Target, a thioredoxin from Sulfuricurvum (possibly one domain of the protein): MKKIIFTLLVLTFSLFGADIKWEKDIVSAVDRAAKEKKPLMVLVTKNGCRWCEVLKEKTLKTPKVVSIVNHDFVAYEGVVDEGTVPPSLMTQGTPATWFIKGKSPMFEPIMGAVESEDFLKALDIVKQEYKKSATQK

Starting design, a 74-residue minibinder: DDAIRIIKFYGRLYKKYIFYGFYFDDFPDARRAARELARLDPDEMTDEEYRRRYRRFRRFFSYRRRRELLRRAQ

Here is the predicted structure of the unmutated complex.
Amino acid sequence: MKKIIFTLLVLTFSLFGADIKWEKDIVSAVDRAAKEKKPLMVLVTKNGCRWCEVLKEKTLKTPKVVSIVNHDFVAYEGVVDEGTVPPSLMTQGTPATWFIKGKSPMFEPIMGAVESEDFLKALDIVKQEYKKSATQK
Amino acid sequence: DDAIRIIKFYGRLYKKYIFYGFYFDDFPDARRAARELARLDPDEMTDEEYRRRYRRFRRFFSYRRRRELLRRAQ
């Protein structure tokens, strides 16, 4: 009885993810992603970017997106105006979403404020491709 | 193989959003990009041709073009 109630509470807290947990800097983000064996999601934005705001306030607020990113990825945001975008990840326009394994991009970035259903498909592809590389022998 | 699957996903993604006026800032040459995207059809070409056409479209997002645009804005 007591163990069952505790288990349900833990599952409930996991489903109530509030916002994406953004790492403070790229170095710690890369290190944590490697340690936890997770792909790193790097979002590239700039100040005054309307479509960056749409992505962050619509797609990236979708509960299922938040849950998957917080559990299966490590997330970092680089802001062009703040100088926090790694030079190798700078893009033609914003927003852009990179997926990283180790220190190298797995793919080209996704450009634009794609809707949550398309974003979820991208996350699924990244997870599958990440596992393939991690299980190679 | 895996790269072609992802390139096809991105091609479909961008074709979907081009008619909404591009969901991102600072996308120069949008009309040229739209012409390149309109010719991407995975059912009407080989994977090699799809990849080649997609890469032609993708050059609009290259880091070198971004550096050039940033220099011009300063």
């Amino acid at each position: 009885m007591k163990k069952i109630i505790f288990t349900l509470l833990v599952l409930t807290f996991s489903l109530f993810g509030a916002d994406i947990k953004w790492e403070k800097d790229i170095v710690s983000a890369v290190d944590r992603a490697a340690k936890e064996k997770k792909p790193l999601m790097v979002l590239v934005t700039k100040n005054g970017c309307r479509w960056c705001e749409v992505l962050k306030e619509k797609t990236l607020k979708t509960p299922k997106v938040v849950s998957i990113v917080n559990h299966d990825f490590v997330a970092y945001e680089g802001v062009v105006d703040e100088g926090t975008v790694p030079p190798s990840l700078m893009t033609q326009g914003t927003p852009a979403t990179w997926f990283i394994k180790g220190k190298s991009p797995m793919f080209e970035p996704i450009m634009g404020a794609v809707e949550s259903e398309d974003f979820l498909k991208a996350l699924d592809i990244v997870k599958q491709e990440y596992k393939k590389s991690a299980t190679q022998k | 193989d895996d790269a072609i699957r992802i390139i096809k996903f991105y091609g479909r993604l961008y074709k979907k959003y081009i008619f909404y006026g591009f969901y991102f800032d600072d996308f120069p040459d949008a009309r040229r990009a739209a012409r390149e995207l309109a010719r991407l059809d995975p059912d009407e070409m080989t994977d090699e041709e799809y990849r080649r056409r997609y890469r032609r479209f993708r050059r609009f997002f290259s880091y070198r073009r971004r550096r050039e645009l940033l220099r011009r804005a300063q």

The binder's first helix lies against the target's helix from D118 to K132 and its loop from F107 to E115. A binder loop reaches toward target W51 and T94, while the third helix sits by target Q92 and E108.

Every structure and binding outcome here is a prediction, and nothing was measured. Edits are always to the binder, and each mutant is made from the working design, the best one so far.

## Mutant 1

Problem: What is the expected outcome of Y23D/S62F relative to the starting design?

Solution: Binding is likely improved, and this becomes the working design. Loop residue Y23 packed on target W51 and A113. In a shifted pose, D23 hydrogen-bonds to the backbone of target R50, W51 and T94. On the third helix, S62 only grazed target Q92, whereas F62 packs on target E108, P109 and M111. Aspartate suits exposed backbone amides and phenylalanine offers more packing surface, so either edit could help.

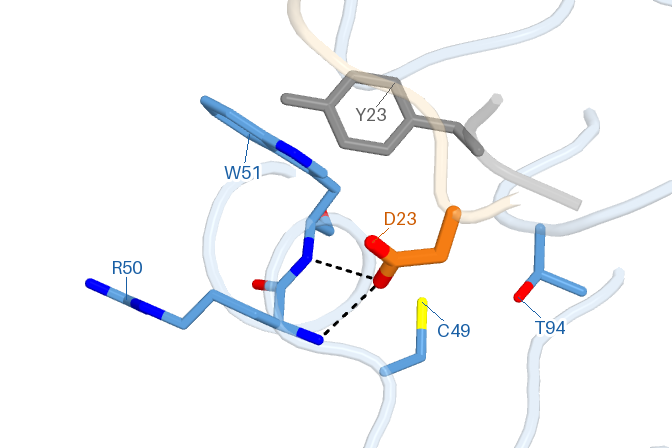
Y23D by target C49, R50, W51 and T94, with the old binder overlaid on the new pose (old side chain gray, new orange, target blue). Each close-up shows one of several predicted models, with close polar atoms joined by dashes; the text counts only contacts that most of the models share.

## Mutant 2

Problem: Is A3E/G21N/R32A better, worse or the same for binding?

Solution: Better, by prediction, so all three edits stay. Loop residue G21 made a backbone hydrogen bond with target A113. N21 keeps it, adds another and packs on target W51 and A113. Positions 3 and 32 make no steady contact before or after, so N21 is the plausible, though unproven, cause.

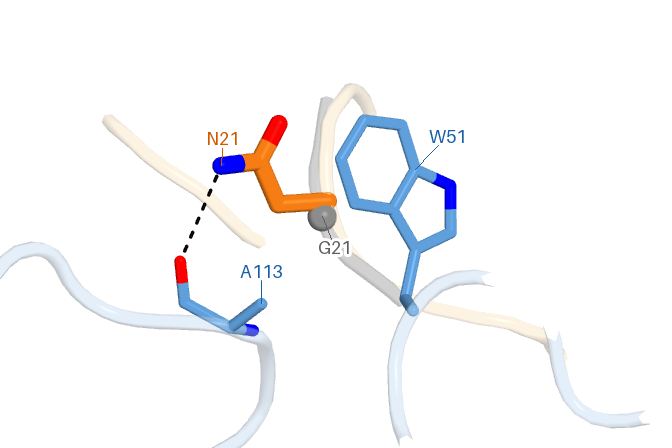
G21N beside target W51 and A113.

## Mutant 3

Problem: Is L13H/D25Y bad news for binding?

Solution: Yes, the prediction is very bad news, with no reliable pose. L13, on the first helix, packed on target I110 and D118, and loop residue D25 formed a salt bridge with target K46. Histidine is more polar than leucine and tyrosine lacks the charge, so both edits are suspects.

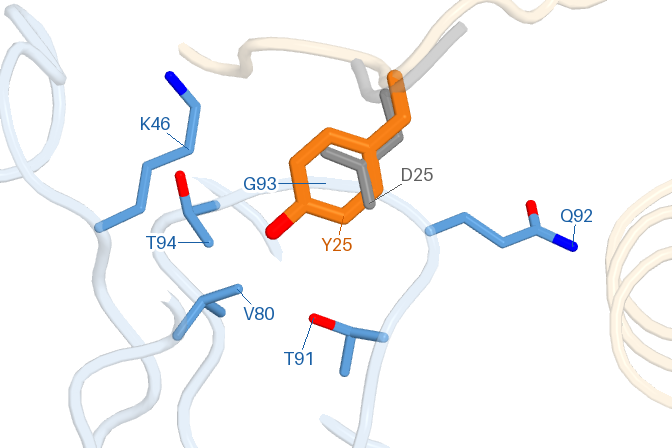
D25Y near target K46, Q92 and G93.

## Mutant 4

Problem: Does Y14E/D23H bind more tightly than the working design?

Solution: No, predicted binding is far weaker, and the pose is uncertain. Y14 hydrogen-bonded to the backbone of target P109 and packed on target M111. Glutamate puts a charge in place of that ring, while histidine probably cannot reproduce D23's hold on the backbone of target R50 and W51.

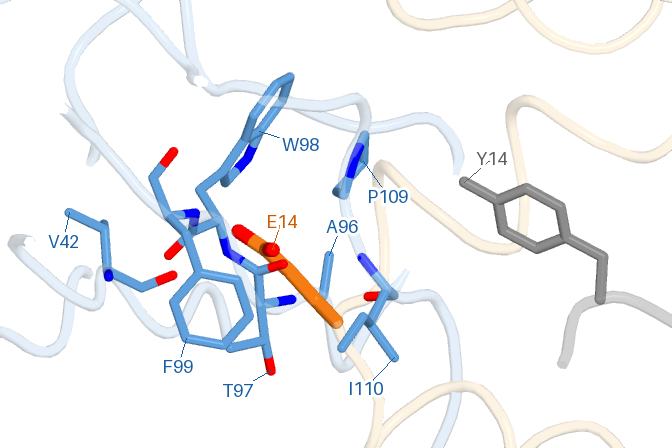
Y14E, overlaid on the earlier pose, near target F99, P109 and I110.

## Mutant 5

Problem: What outcome is expected for Y10N?

Solution: Binding is likely much impaired, with no dependable pose. Y10, on the first helix, packed on target F107 and I110. This lone edit isolates the position: small, polar asparagine apparently cannot cover that hydrophobic patch.

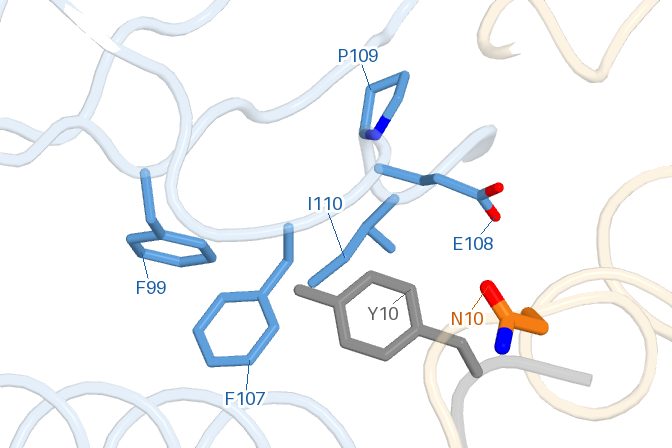
Y10N by target F107 and I110.

## Mutant 6

Problem: Does F9R/L69M bind better, worse or the same?

Solution: Far worse, as modelled. F9 packed on K121, A122 and I125 of the target helix. R9 keeps only I125, and binder I6 and L13 also lose packing. M69 rests on target M90, which L69 only brushed. Trading a flat ring for a flexible, charged chain is the likelier problem.

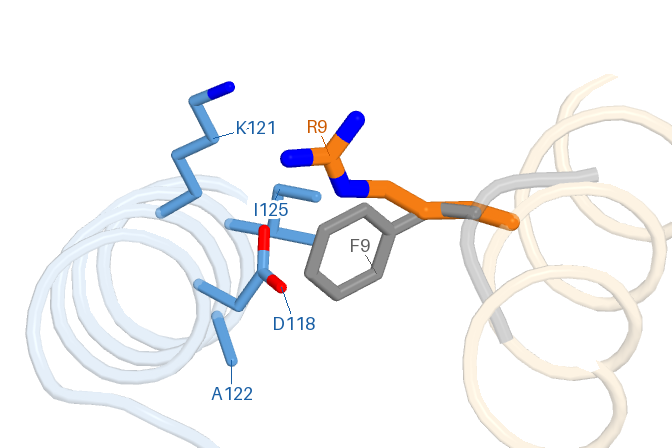
F9R facing target K121, A122 and I125.

## Mutant 7

Problem: Does Y17I/L69M spell trouble for binding?

Solution: Yes, serious trouble is predicted, and no clear pose emerges. Y17 packed on target V114, E115 and D118, and hydrogen-bonded to D118 and the E115 backbone. Isoleucine has neither ring nor hydroxyl, which may explain the drop, although L69M cannot be cleared.

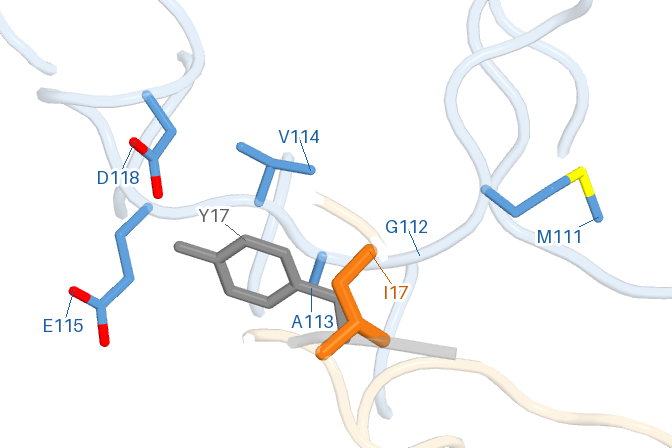
Y17I by target V114, E115 and D118.

## Mutant 8

Problem: Does F22S/D23V grip the target more tightly?

Solution: No, binding is predicted to be weaker. F22 nestled among target Q92 to P95, M111 and G112, whereas S22 hydrogen-bonds to target T94. V23 packs on target G93 but loses aspartate's hydrogen bonds, and binder D25 loses its salt bridge. Serine's new bonds seem too little compensation.

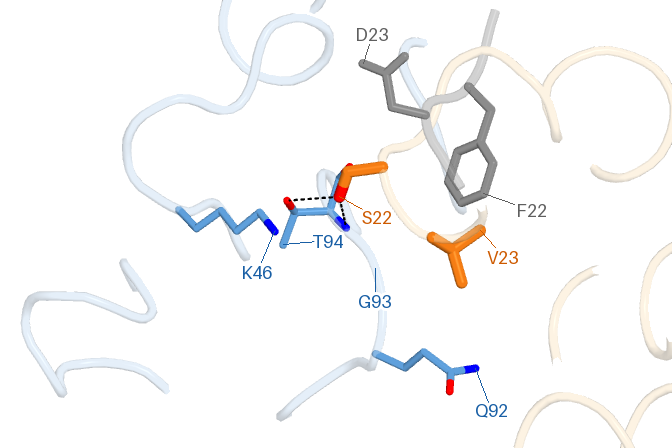
F22S/D23V near target Q92, G93 and T94, with the old binder overlaid on the new pose.

## Mutant 9

Problem: What should we expect from F9M/K16R?

Solution: Binding is likely far poorer, with no trustworthy pose. F9 packed on the target helix, and K16 paired with target D118. The edits preserve hydrophobicity and charge respectively, so shape may matter at one or both positions.

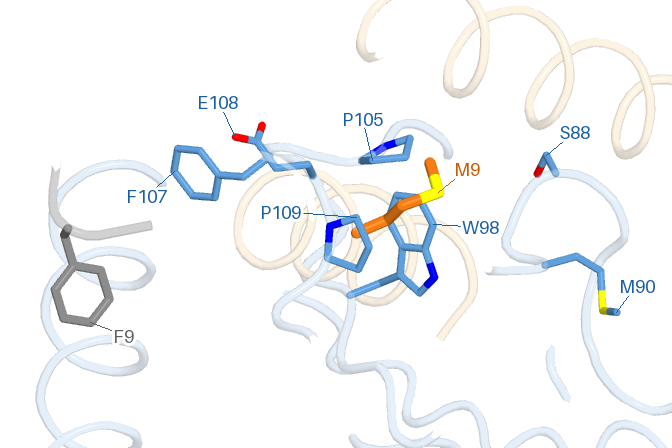
F9M, overlaid on the earlier pose, with target W98, F107 and E108.

## Mutant 10

Problem: Is F9Q/I18L/F24V better, worse or the same?

Solution: Much worse in the prediction, which settles on no pose. Loop residue I18 only skimmed target M111, and F24 target Q92 and G93. Replacing the well-packed F9 with polar glutamine is the stronger suspect.

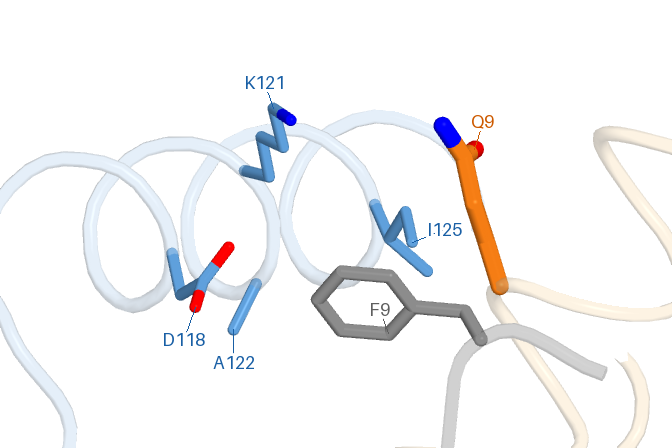
F9Q, overlaid on the earlier pose, by target K121, A122 and I125.

## Mutant 11

Problem: Is D2T/F19P bad news for the binder?

Solution: No, it is predicted good news, and both edits are kept. D2, at the start of the first helix, paired with target K132 but sat near the like-charged target E129. Neutral T2 lightly touches both, perhaps relieving repulsion. Position 19 has no steady contact either way, though proline might stiffen the loop. Binder Y17 also gains packing on target A113.

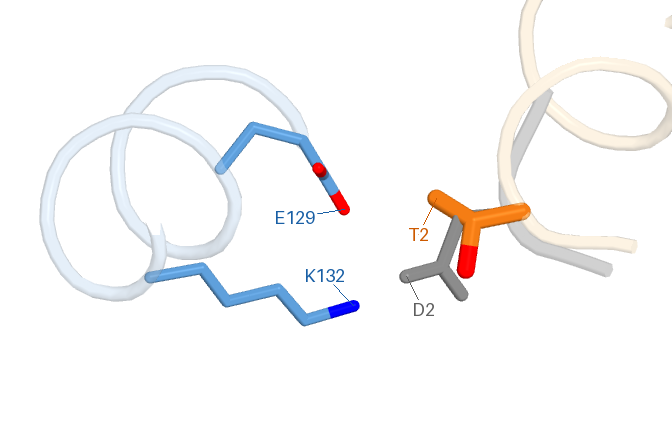
D2T beside target E129 and K132.

## Mutant 12

Problem: Does N21P/F27L bind more tightly?

Solution: No, computed binding is much weaker. P21 still packs on target W51 and A113 and keeps the backbone-to-backbone bond, but loses asparagine's additional hydrogen bond to A113. L27 gives up the loop contact F27 made with target Q92. Either loss, or proline's rigidity, could be responsible.

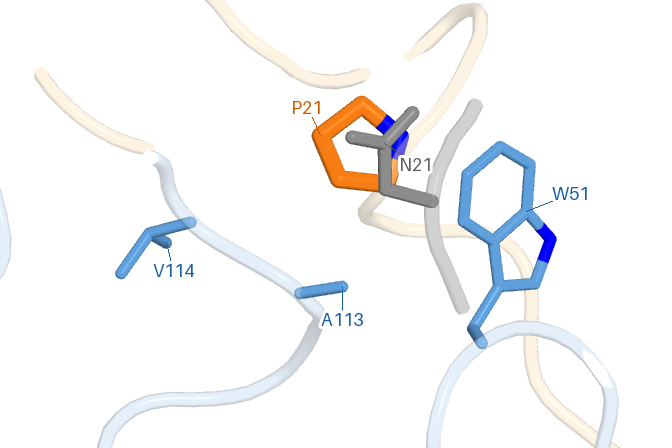
N21P by target W51, A113 and V114.

## Mutant 13

Problem: What is the expected outcome of F9E/R58H/L69Q?

Solution: Binding is likely greatly impaired. E9 forms a salt bridge with target K121 but abandons F9's packing. On the third helix, H58 still touches target E108 without arginine's salt bridge, and Q69 newly meets target M90. Every mutant replacing F9 has fared badly, which suggests its ring matters, although none changed it alone.

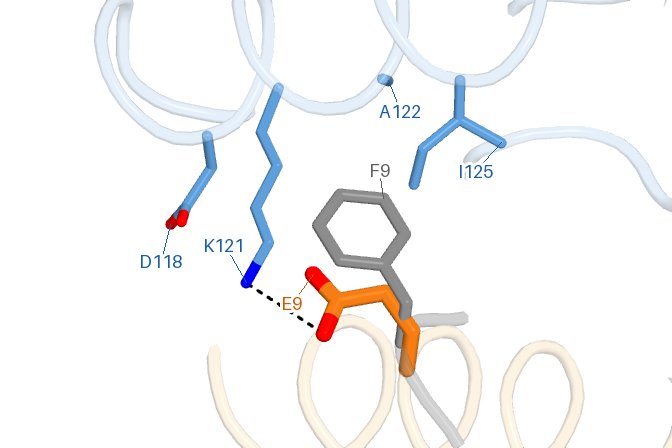
F9E facing target K121, A122 and I125.

## Mutant 14

Problem: Is F24L/E68K better, worse or unchanged in binding?

Solution: It is modelled as far worse, without a convincing pose. F24 made only glancing contact with target Q92 and G93, and E68, on the third helix, had no steady partner. The contacts do not explain this result.

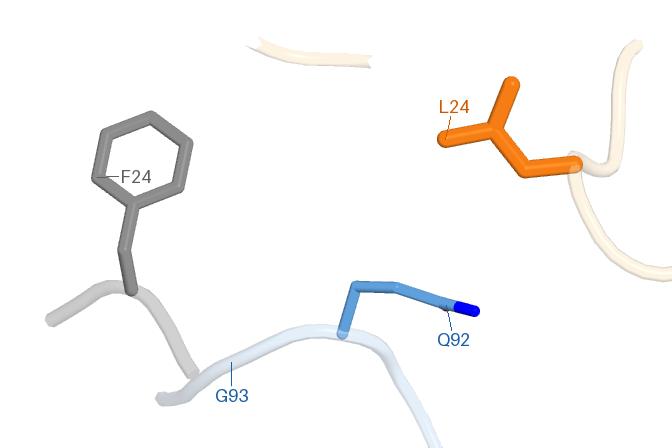
F24L, overlaid on the earlier pose, near target Q92 and G93.

## Mutant 15

Problem: Is Y20R/N21G/F62T bad news for binding?

Solution: Yes, a large loss is predicted. Position 20 stays at the fringe, near target W51. G21 retains only the backbone bond with target A113. T62 packs on target W98 and P109 but loses E108 and M111. Shrinking these two side chains probably sacrifices useful packing.

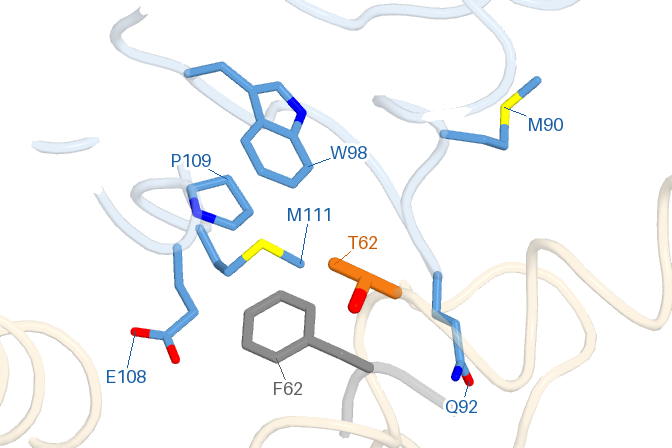
F62T near target W98, E108, P109 and M111.

## Mutant 16

Problem: Does A73L bind more tightly than the working design?

Solution: Yes, it is predicted to, and the edit is carried forward. Neither residue, at the end of the third helix, steadily touches the target. Elsewhere, binder D23 gains a hydrogen bond to the target W51 backbone while F27 leaves target Q92. Any benefit seems indirect, and the contacts leave its cause unclear.

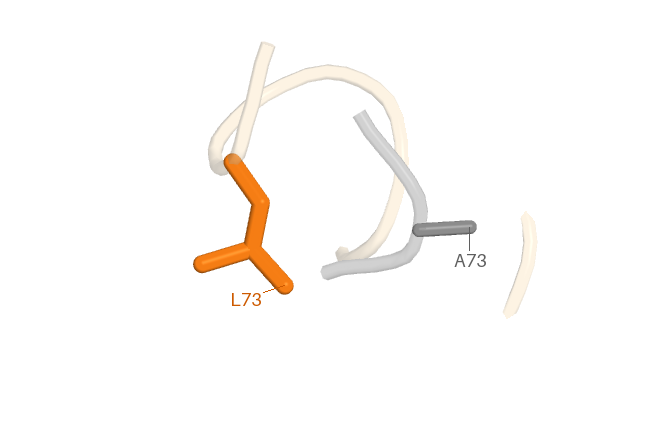
A73L, with the old binder overlaid on the new pose and no target residue close enough to draw.

## Mutant 17

Problem: What outcome is expected for R65L/R67E/E68D?

Solution: Binding is likely much impaired. R65 packed on target Q92, which L65 does not, and binder F61 loses its hydrogen bond there too. Position 67 stays out of contact, and D68 just grazes target M111. A looser hold on Q92, or the third helix's reduced positive charge, may be to blame.

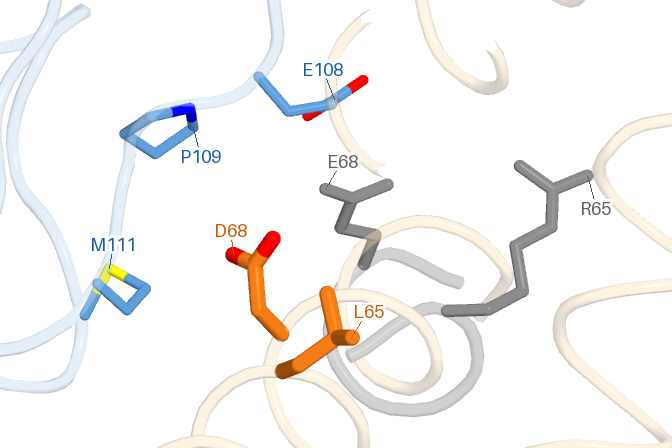
R65L/E68D near target E108, P109 and M111, with the old binder overlaid on the new pose.

## What the target wants

The best design is mutant 16, carrying D2T/A3E/F19P/G21N/Y23D/R32A/S62F/A73L. It has a confidently modelled interface and is predicted to bind far better than the start.

Final design: DTEIRIIKFYGRLYKKYIPYNFDFDDFPDARAAARELARLDPDEMTDEEYRRRYRRFRRFFFYRRRRELLRRLQ

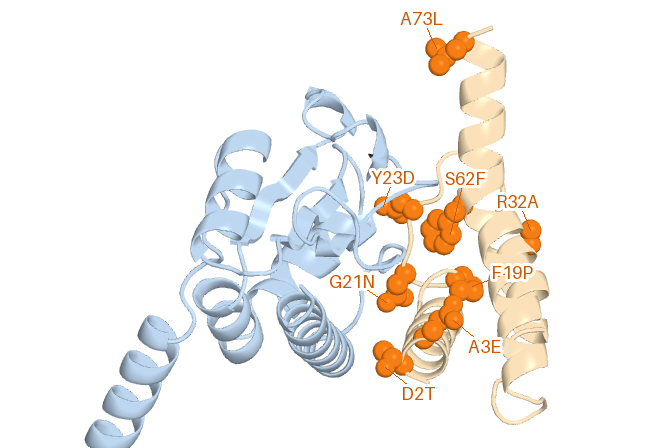
The final complex, with the target pale blue, the binder pale orange and side chains that differ from the start as orange spheres.

On the binder's first helix, the predictions favor large hydrophobic and aromatic side chains: F9 against target A122 and I125, Y10 and L13 over target F107 and I110, and Y14 and Y17 combining packing with hydrogen bonds. Only Y10 was tested alone. K16 complements target D118, and a neutral residue seems to suit position 2.

In the binder's loop, they favor N21 bonding to target A113, the F22 ring between target P95 and M111, D23 at the backbone of target R50 and W51, and D25 opposite target K46. On the third helix, they favor R58 by target E108, F62 on target P109 and M111, and F61 and R65 against target Q92.

The predictions argue against shrinking the interface rings at 9, 10, 14, 17, 22 and 62, trading their packing for polar contacts, or stripping the loop of its hydrogen-bonding side chains.